The binder covers a patch on a bacterial carrier domain-containing protein, where a largely hydrophobic helical face is bordered by acidic side chains and loops.

Target sequence: MQRRERIGALIAAAIAELNLQRGPGEQLAGGPETPLFAADGPLDSLGLVNLIADLEGRLEAEFGTWINLADEDLLAGGESPFRNAGALAAYIDGVL

Starting binder, an 83-residue minibinder: SALRFEQILQALDNLAAFIVRGSGDARDMRRQVREALAEARRYGPDDPDAEAEIERAKELIRRFLREAPFRNSRVLLELLDGI

Here is the predicted structure of the unmutated complex.
């Protein structure tokens, strides 16, 4: 399995963990087009913080590498990697 | 709700952990946050005393970020304000 696909699977697993805390009408699909933290997106700051913490743990377990996802460069600026799951996977793949 | 209650406690502990890795001086703050969150859990959701402990945890985090800023303090304050 390619690295980008492995990263996508970890993000989908983190989204599934979030879904345990979301109602039936608020379930996130988990594929690359899944919106996350964006204007009119489904996650608020609470959801983003918990997603980041869960995903950082999964990434360290899978790749043995610490990636700081709670960084100003990621959360400020124009096109955020948190806008959807595919953008997040692409970012993570690029910094591994 | 009970789901939102646990999500809030989890988010505040996670936010404090993000702060500790950016500033080692935050370890005492995180310990105090974890104590407040443990008390909130003992009271349970929808209890005014639990809400007071949550507000204490938020203030501990906010005070630390205002008084000892580091690289990511601004974005972490914005995240806290959304919790």
């Amino acid at each position: 399995m390619q690295r980008r696909e492995r990263i996508g699977a970890l993000i989908a697993a983190a989204i599934a963990e979030l879904n345990l805390q979301r109602g039936p009408g608020e379930q996130l699909a988990g594929g690359p087009e899944t919106p996350l933290f964006a204007a009119d997106g489904p996650l608020d700051s609470l959801g983003l913080v918990n997603l980041i913490a869960d995903l950082e743990g999964r990434l360290e377990a899978e790749f043995g590498t610490w990636i700081n996802l709670a960084d100003e460069d990621l959360l400020a600026g124009g096109e955020s990697p948190f806008r959807n799951a595919g953008a997040l996977a692409a970012y993570i793949d690029g910094v591994l | 709700s009970a789901l939102r209650f646990e999500q809030i406690l989890q988010a505040l502990d996670n936010l404090a952990a993000f702060i500790v890795r950016g500033s080692g001086d935050a370890r005492d703050m995180r310990r105090q946050v974890r104590e407040a969150l443990a008390e909130a859990r003992r009271y349970g959701p929808d209890d005014p005393d639990a809400e007071a402990e949550i507000e204490r945890a938020k203030e501990l985090i906010r005070r630390f970020l205002r008084e000892a800023p580091f690289r990511n303090s601004r974005v972490l304050l914005e995240l806290l304000d959304g919790i």

All structures and binding effects described here are predicted by computation, not measured.

## Mutant 1

Problem: Binder Arg21, in helix 1, forms a salt bridge with target Glu56 and contacts Trp66 and Asn68. Binder Glu78, in helix 4, grazes target Ser45. What do R21L and E78L do?

Solution: Predicted affinity decreases sharply, and no reliable complex emerges. Losing arginine's charge beside an acidic patch may contribute.

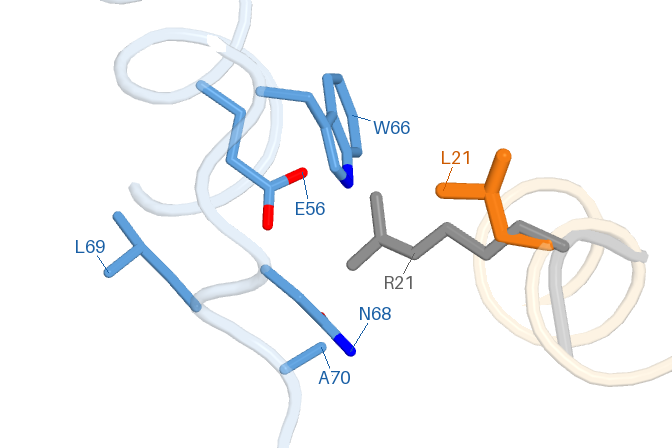
R21L overlaid on the earlier pose near target Glu56, Trp66 and Asn68, with the old side chain gray, the new orange and target residues blue. The close-ups each come from a single predicted structure, whose polar contacts are dashed; only those that persist from model to model count as bonds in the text.

## Mutant 2

Problem: Binder Gln10 and Asn14 meet target Asn50, the latter by a hydrogen bond, while binder Leu15 and Leu79 rest on target Val49. How do Q10M, N14M, L15M and L79M fare?

Solution: The set is predicted to be severely damaging. The binding mode becomes uncertain, perhaps because flexible methionines replace both polar contacts and compact leucines.

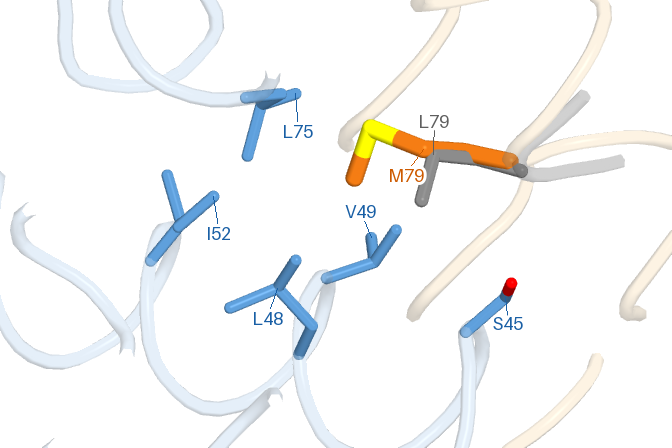
L79M beside target Ser45, Val49 and Leu75.

## Mutant 3

Problem: Binder Asn14 bonds to target Asn50, and the binder's loop residue Arg71 pairs with target Asp71 and Asp73. What follows from N14H and R71H?

Solution: The pair is computed to be highly unfavorable. Binder His14 touches target Ala53 but lacks the hydrogen bond, and binder His71, mostly uncharged, loses both salt bridges. Either loss could matter.

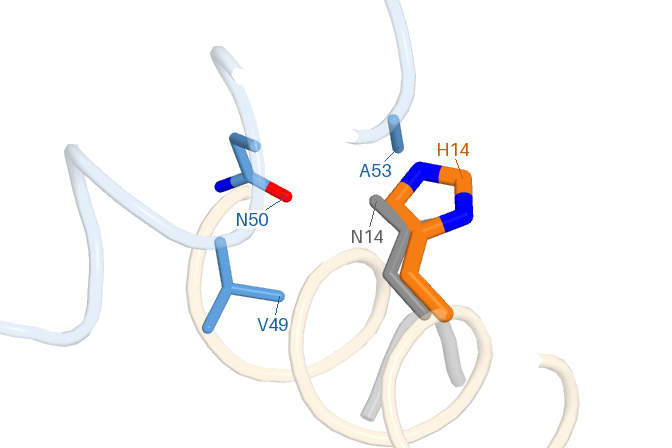
N14H near target Val49, Asn50 and Ala53.

## Mutant 4

Problem: Binder Ala11, Asn14 and Leu15 face target Leu46, Asn50 and Val49, respectively, and binder Gly82 skims target Ser45 and Leu46. What about A11Y, N14F, L15I and G82T?

Solution: Predicted affinity decreases steeply, with no dependable placement of the binder. Two aromatic rings may crowd the closely fitted helices.

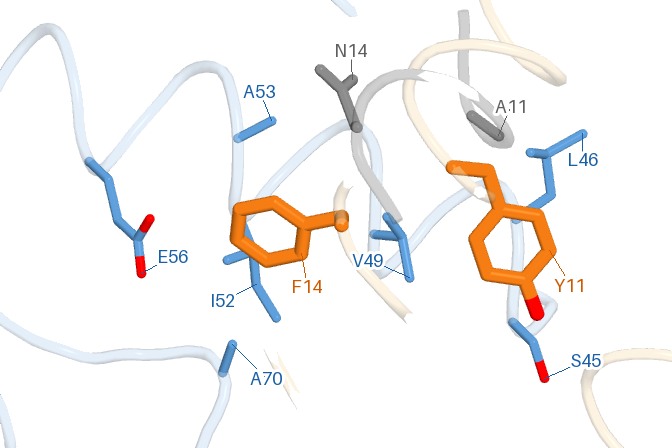
N14F and A11Y near target Leu46, Val49 and Ala53.

## Mutant 5

Problem: Binder Gln7 hydrogen-bonds to the backbone of target Gln21. Binder Ala11, Asn14 and Arg21 engage target Leu46, Asn50 and Glu56, respectively. What happens with Q7S, A11T, N14F and R21A?

Solution: These edits are predicted to be very damaging and yield no trustworthy pose. Removing several polar contacts at once is a plausible cause.

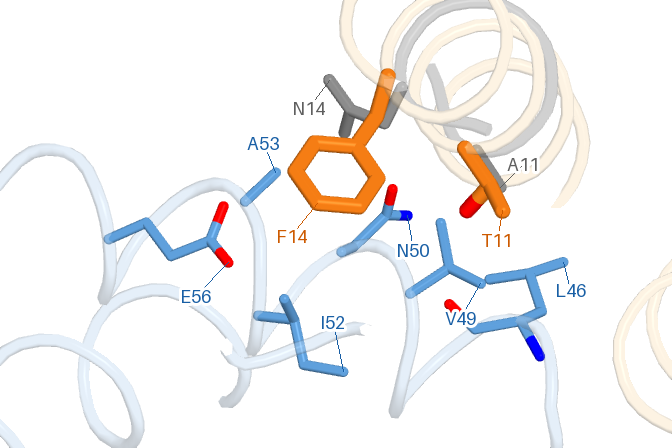
N14F and A11T overlaid on the earlier pose near target Leu46, Val49 and Asn50.

## Mutant 6

Problem: Binder Ile8 lies against target Leu46, and binder Glu78 only brushes target Ser45. What is the effect of I8V and E78K?

Solution: Both are predicted to be tolerated, without a gain, so the starting binder remains the best design so far. Valine keeps the contact, and the charge reversal is probably too peripheral to matter.

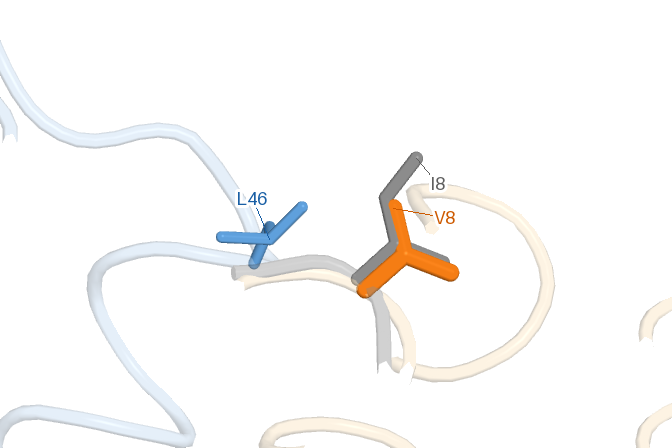
I8V beside target Leu46.

## Mutant 7

Problem: Binder Arg21 pairs with target Glu56, and the binder's terminal Ile83 covers target Ser45 and Leu46. How do R21D and I83V compare?

Solution: Predicted affinity decreases. Binder Asp21 makes no lasting contact, plausibly repelled by target Glu56, and the shorter Val83 retains only target Leu46.

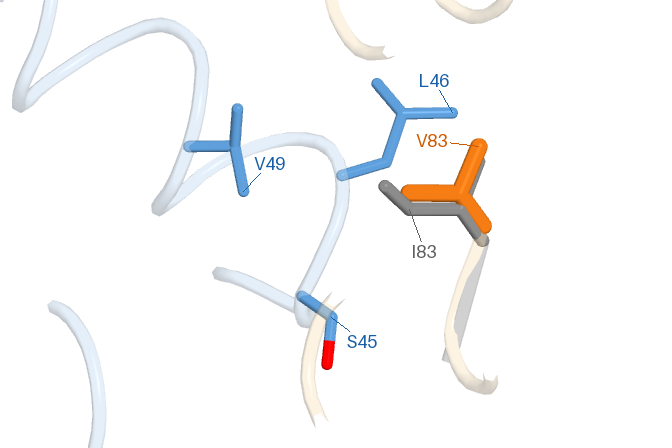
I83V near target Ser45, Leu46 and Val49.

## Mutant 8

Problem: Binder Leu3 grazes target Leu20 and Gln21, while binder Asn14 and Ile83 contact target Asn50 and Leu46, respectively. Binder Asn72 hydrogen-bonds to target Ala70, Asp71 and Glu72. What do L3I, N14Q, N72L and I83K bring?

Solution: The combination is computed to be strongly unfavorable, leaving the docking unresolved. Leucine's side chain cannot hydrogen-bond, though no single edit can be blamed.

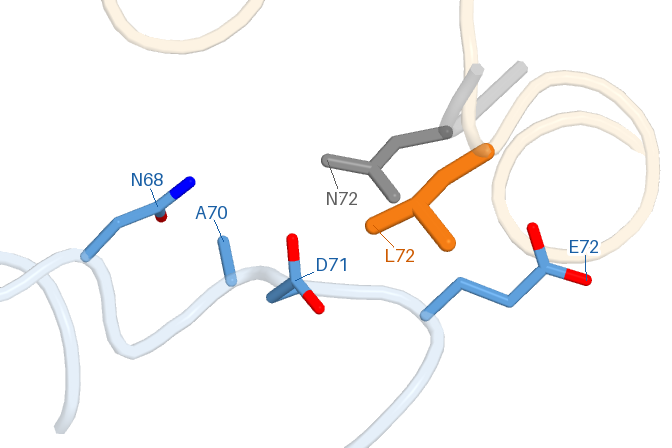
N72L overlaid on the earlier pose near target Ala70, Asp71 and Glu72.

## Mutant 9

Problem: Binder Gln7 touches target Gln21, Leu46 and Asn50, and binder Arg71 pairs with target Asp71 and Asp73. What comes of Q7A and R71K?

Solution: Predicted affinity increases, making this the best design so far, and both edits carry forward. Binder Lys71 keeps both salt bridges, while Ala7 loses its hydrogen bond to target Gln21. The contacts do not explain the gain, although alanine may stabilize the helix.

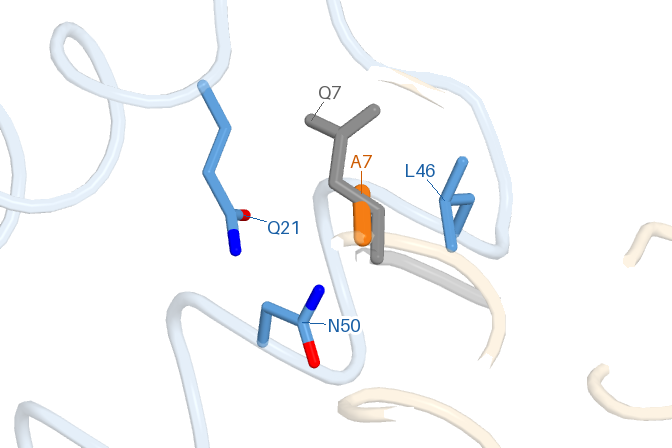
Q7A near target Gln21, Leu46 and Asn50.

## Mutant 10

Problem: Binder Ala7 and Asn14 bond to target Asn50, and binder Phe18 spans target Val49, Ile52, Ala53 and Ala70. Binder Asn72 holds the target's loop around Asp71. How do A7N, N14V, F18L and N72R perform?

Solution: Predicted affinity decreases greatly. Binder Arg72 reaches target Glu56, but both Asn50 bonds vanish, binder Leu18 covers less, and binder Arg4 loses its salt bridge to target Asp44. The binder appears to shift.

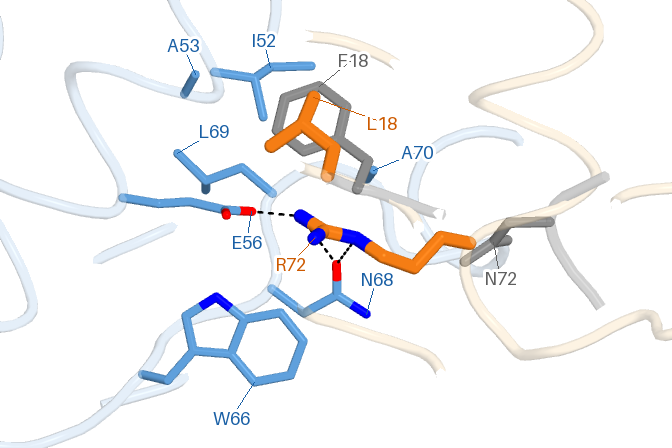
N72R and F18L near target Ile52, Glu56 and Trp66.

## Mutant 11

Problem: Binder Glu6 lightly touches target Gln21, and binder Asn14 contacts target Asn50 and Ala53. What do E6T and N14S change?

Solution: The pair is predicted to be damaging. Binder Thr6 makes no stable contact, and Ser14 lacks the bond to target Asn50, probably being too short. Binder Phe18 also slips off target Val49.

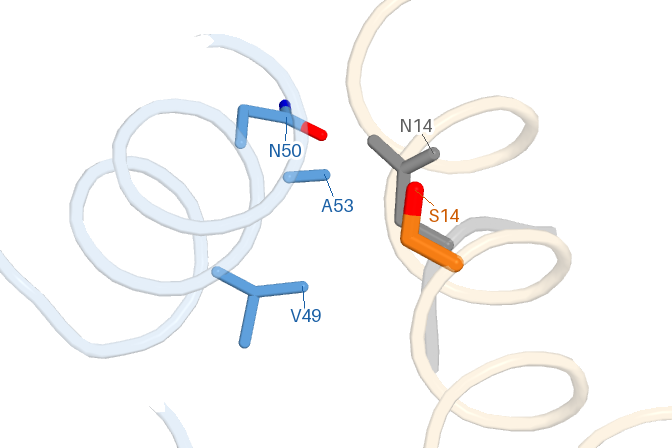
N14S near target Val49, Asn50 and Ala53.

## Mutant 12

Problem: Binder Lys71 pairs with target Asp71 and Asp73, and binder Asn72 bonds to the backbone of target Ala70 and Glu72. What results from K71N and N72L?

Solution: This mutant is computed to be unfavorable. The new side chains touch only target Glu72, suggesting that this acidic loop prefers positive charge and hydrogen-bond donors.

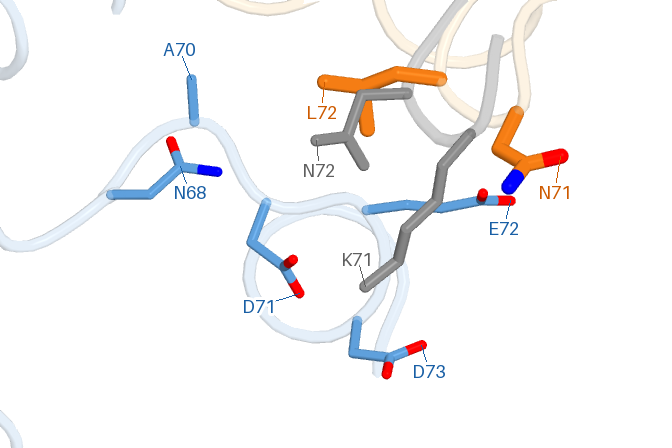
N72L and K71N near target Asp71, Glu72 and Asp73.

## Mutant 13

Problem: Binder Glu6 skims target Gln21, and binder Val75, in helix 4, rests on target Glu72 and Leu75. What about E6M and V75L?

Solution: Predicted affinity is essentially unchanged, and neither edit is kept. The longer leucine adds target Ala70 and Asp71, but binder Ala11 loses target Val49, possibly offsetting this. Binder Met6 finds no steady partner.

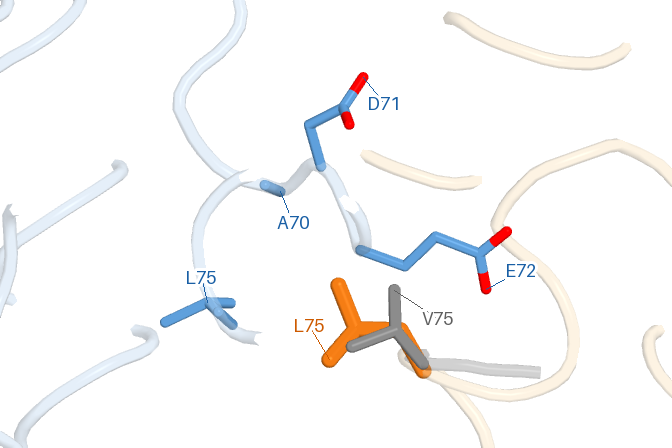
V75L near target Ala70, Asp71, Glu72 and Leu75.

## Mutant 14

Problem: Binder Ile8 touches target Leu46, and binder Val75 touches target Glu72 and Leu75. Binder Gly22, in helix 1, and Asp25, in a loop, make no lasting contacts. How do I8Q, G22R, D25R and V75L fare?

Solution: The set is predicted to be advantageous, and all four edits carry forward in the new best design so far. Binder Arg22 takes over the salt bridge to target Glu56 and contacts Trp66 and Asn68, while binder Arg21 switches to target Glu60. Binder Gln8 keeps its contact, Leu75 again reaches farther, and Arg25 stays free. The extra salt bridge is a likely contributor, though it is not tested alone.

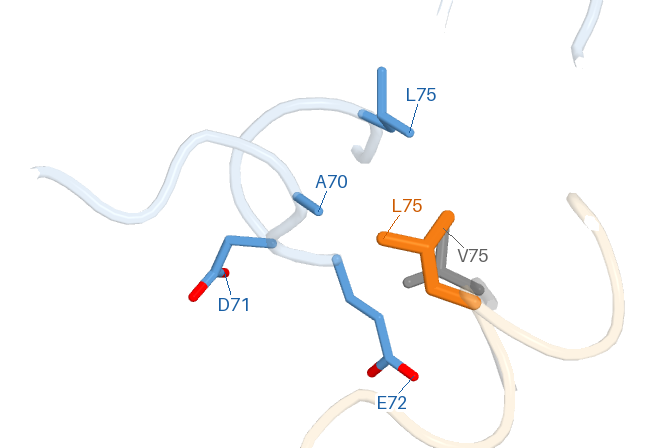
V75L against target Ala70, Asp71, Glu72 and Leu75.

## Mutant 15

Problem: Binder Phe18 spans target Val49, Ile52, Ala53 and Ala70, and binder Arg21 meets target Glu60 and Trp66. What do F18M and R21I do?

Solution: The edits are predicted to be tolerated, but bring no gain and are not kept. Binder Met18 retains only target Ile52, and Ile21 only target Trp66. With binder Arg22 available for target Glu56, the charge at position 21 may now be dispensable.

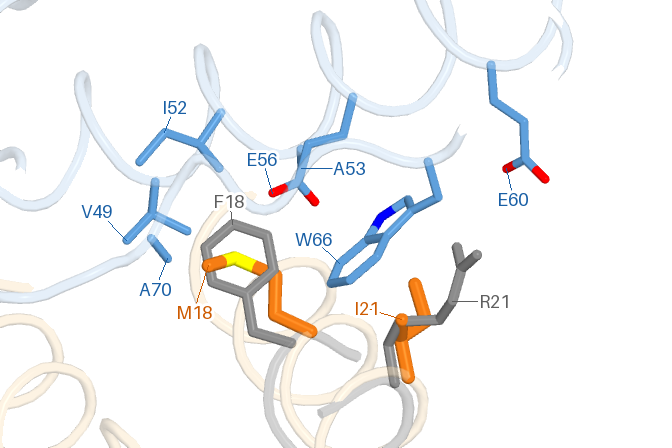
F18M and R21I near target Ile52, Glu60 and Trp66.

## Mutant 16

Problem: Binder Phe18 and Leu79 both lie against target Val49, and Leu79 also touches target Ser45. What follows from F18W and L79E?

Solution: Predicted affinity decreases markedly. Binder Trp18 loses target Ile52 and Ala53. Binder Glu79 hydrogen-bonds to target Ser45 but leaves Val49, as does binder Leu15. A bulkier ring and a charge probably disrupt this hydrophobic center.

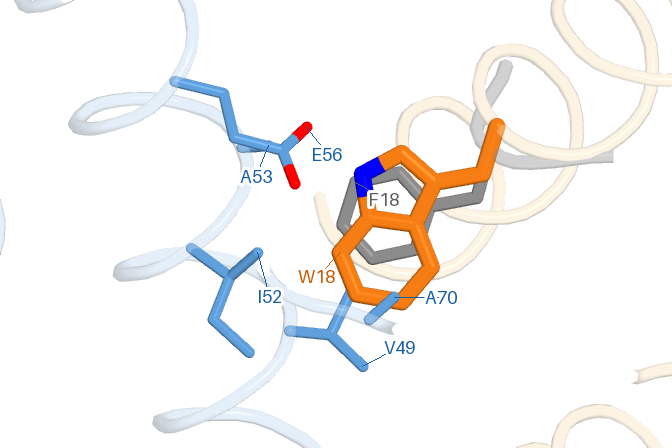
F18W near target Val49, Ile52, Ala53 and Ala70.

## What the target wants

The best design overall is mutant 14, which differs from the start by Q7A, I8Q, G22R, D25R, R71K and V75L.

Final sequence: SALRFEAQLQALDNLAAFIVRRSGRARDMRRQVREALAEARRYGPDDPDAEAEIERAKELIRRFLREAPFKNSRLLLELLDGI

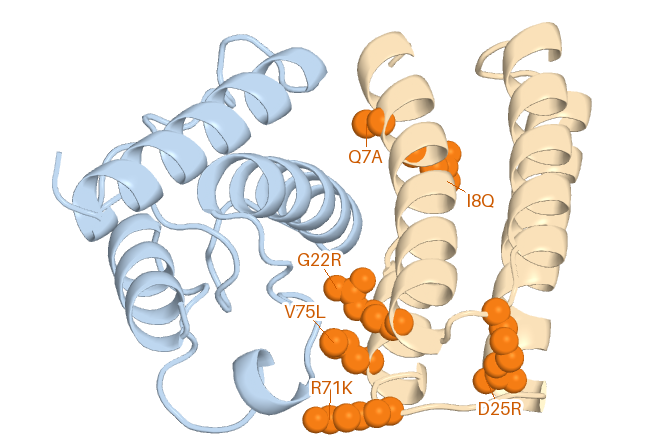
The final complex, with the target pale blue, the binder pale orange and side chains that differ from the start as orange spheres.

The predictions favor hydrophobic side chains at binder positions 15, 18, 79 and 83 over target Leu46, Val49 and Ile52, with phenylalanine or methionine at 18. Alanine suits binder positions 7 and 11, and position 8 is permissive. Binder Asn14, bonded to target Asn50, appears worth keeping: every mutant replacing it fares worse, although each carries other edits.

Around this center, the models favor positive charge at binder position 22 or 21 for target Glu56, and at 71 for target Asp71, with Asn72 supplying hydrogen bonds. Binder Arg4 pairs with target Asp44 but is never varied. The predictions argue against acids at binder positions 21 and 79, bulky rings at 11 and 14, and stripping polar contacts from the loop at 71 and 72.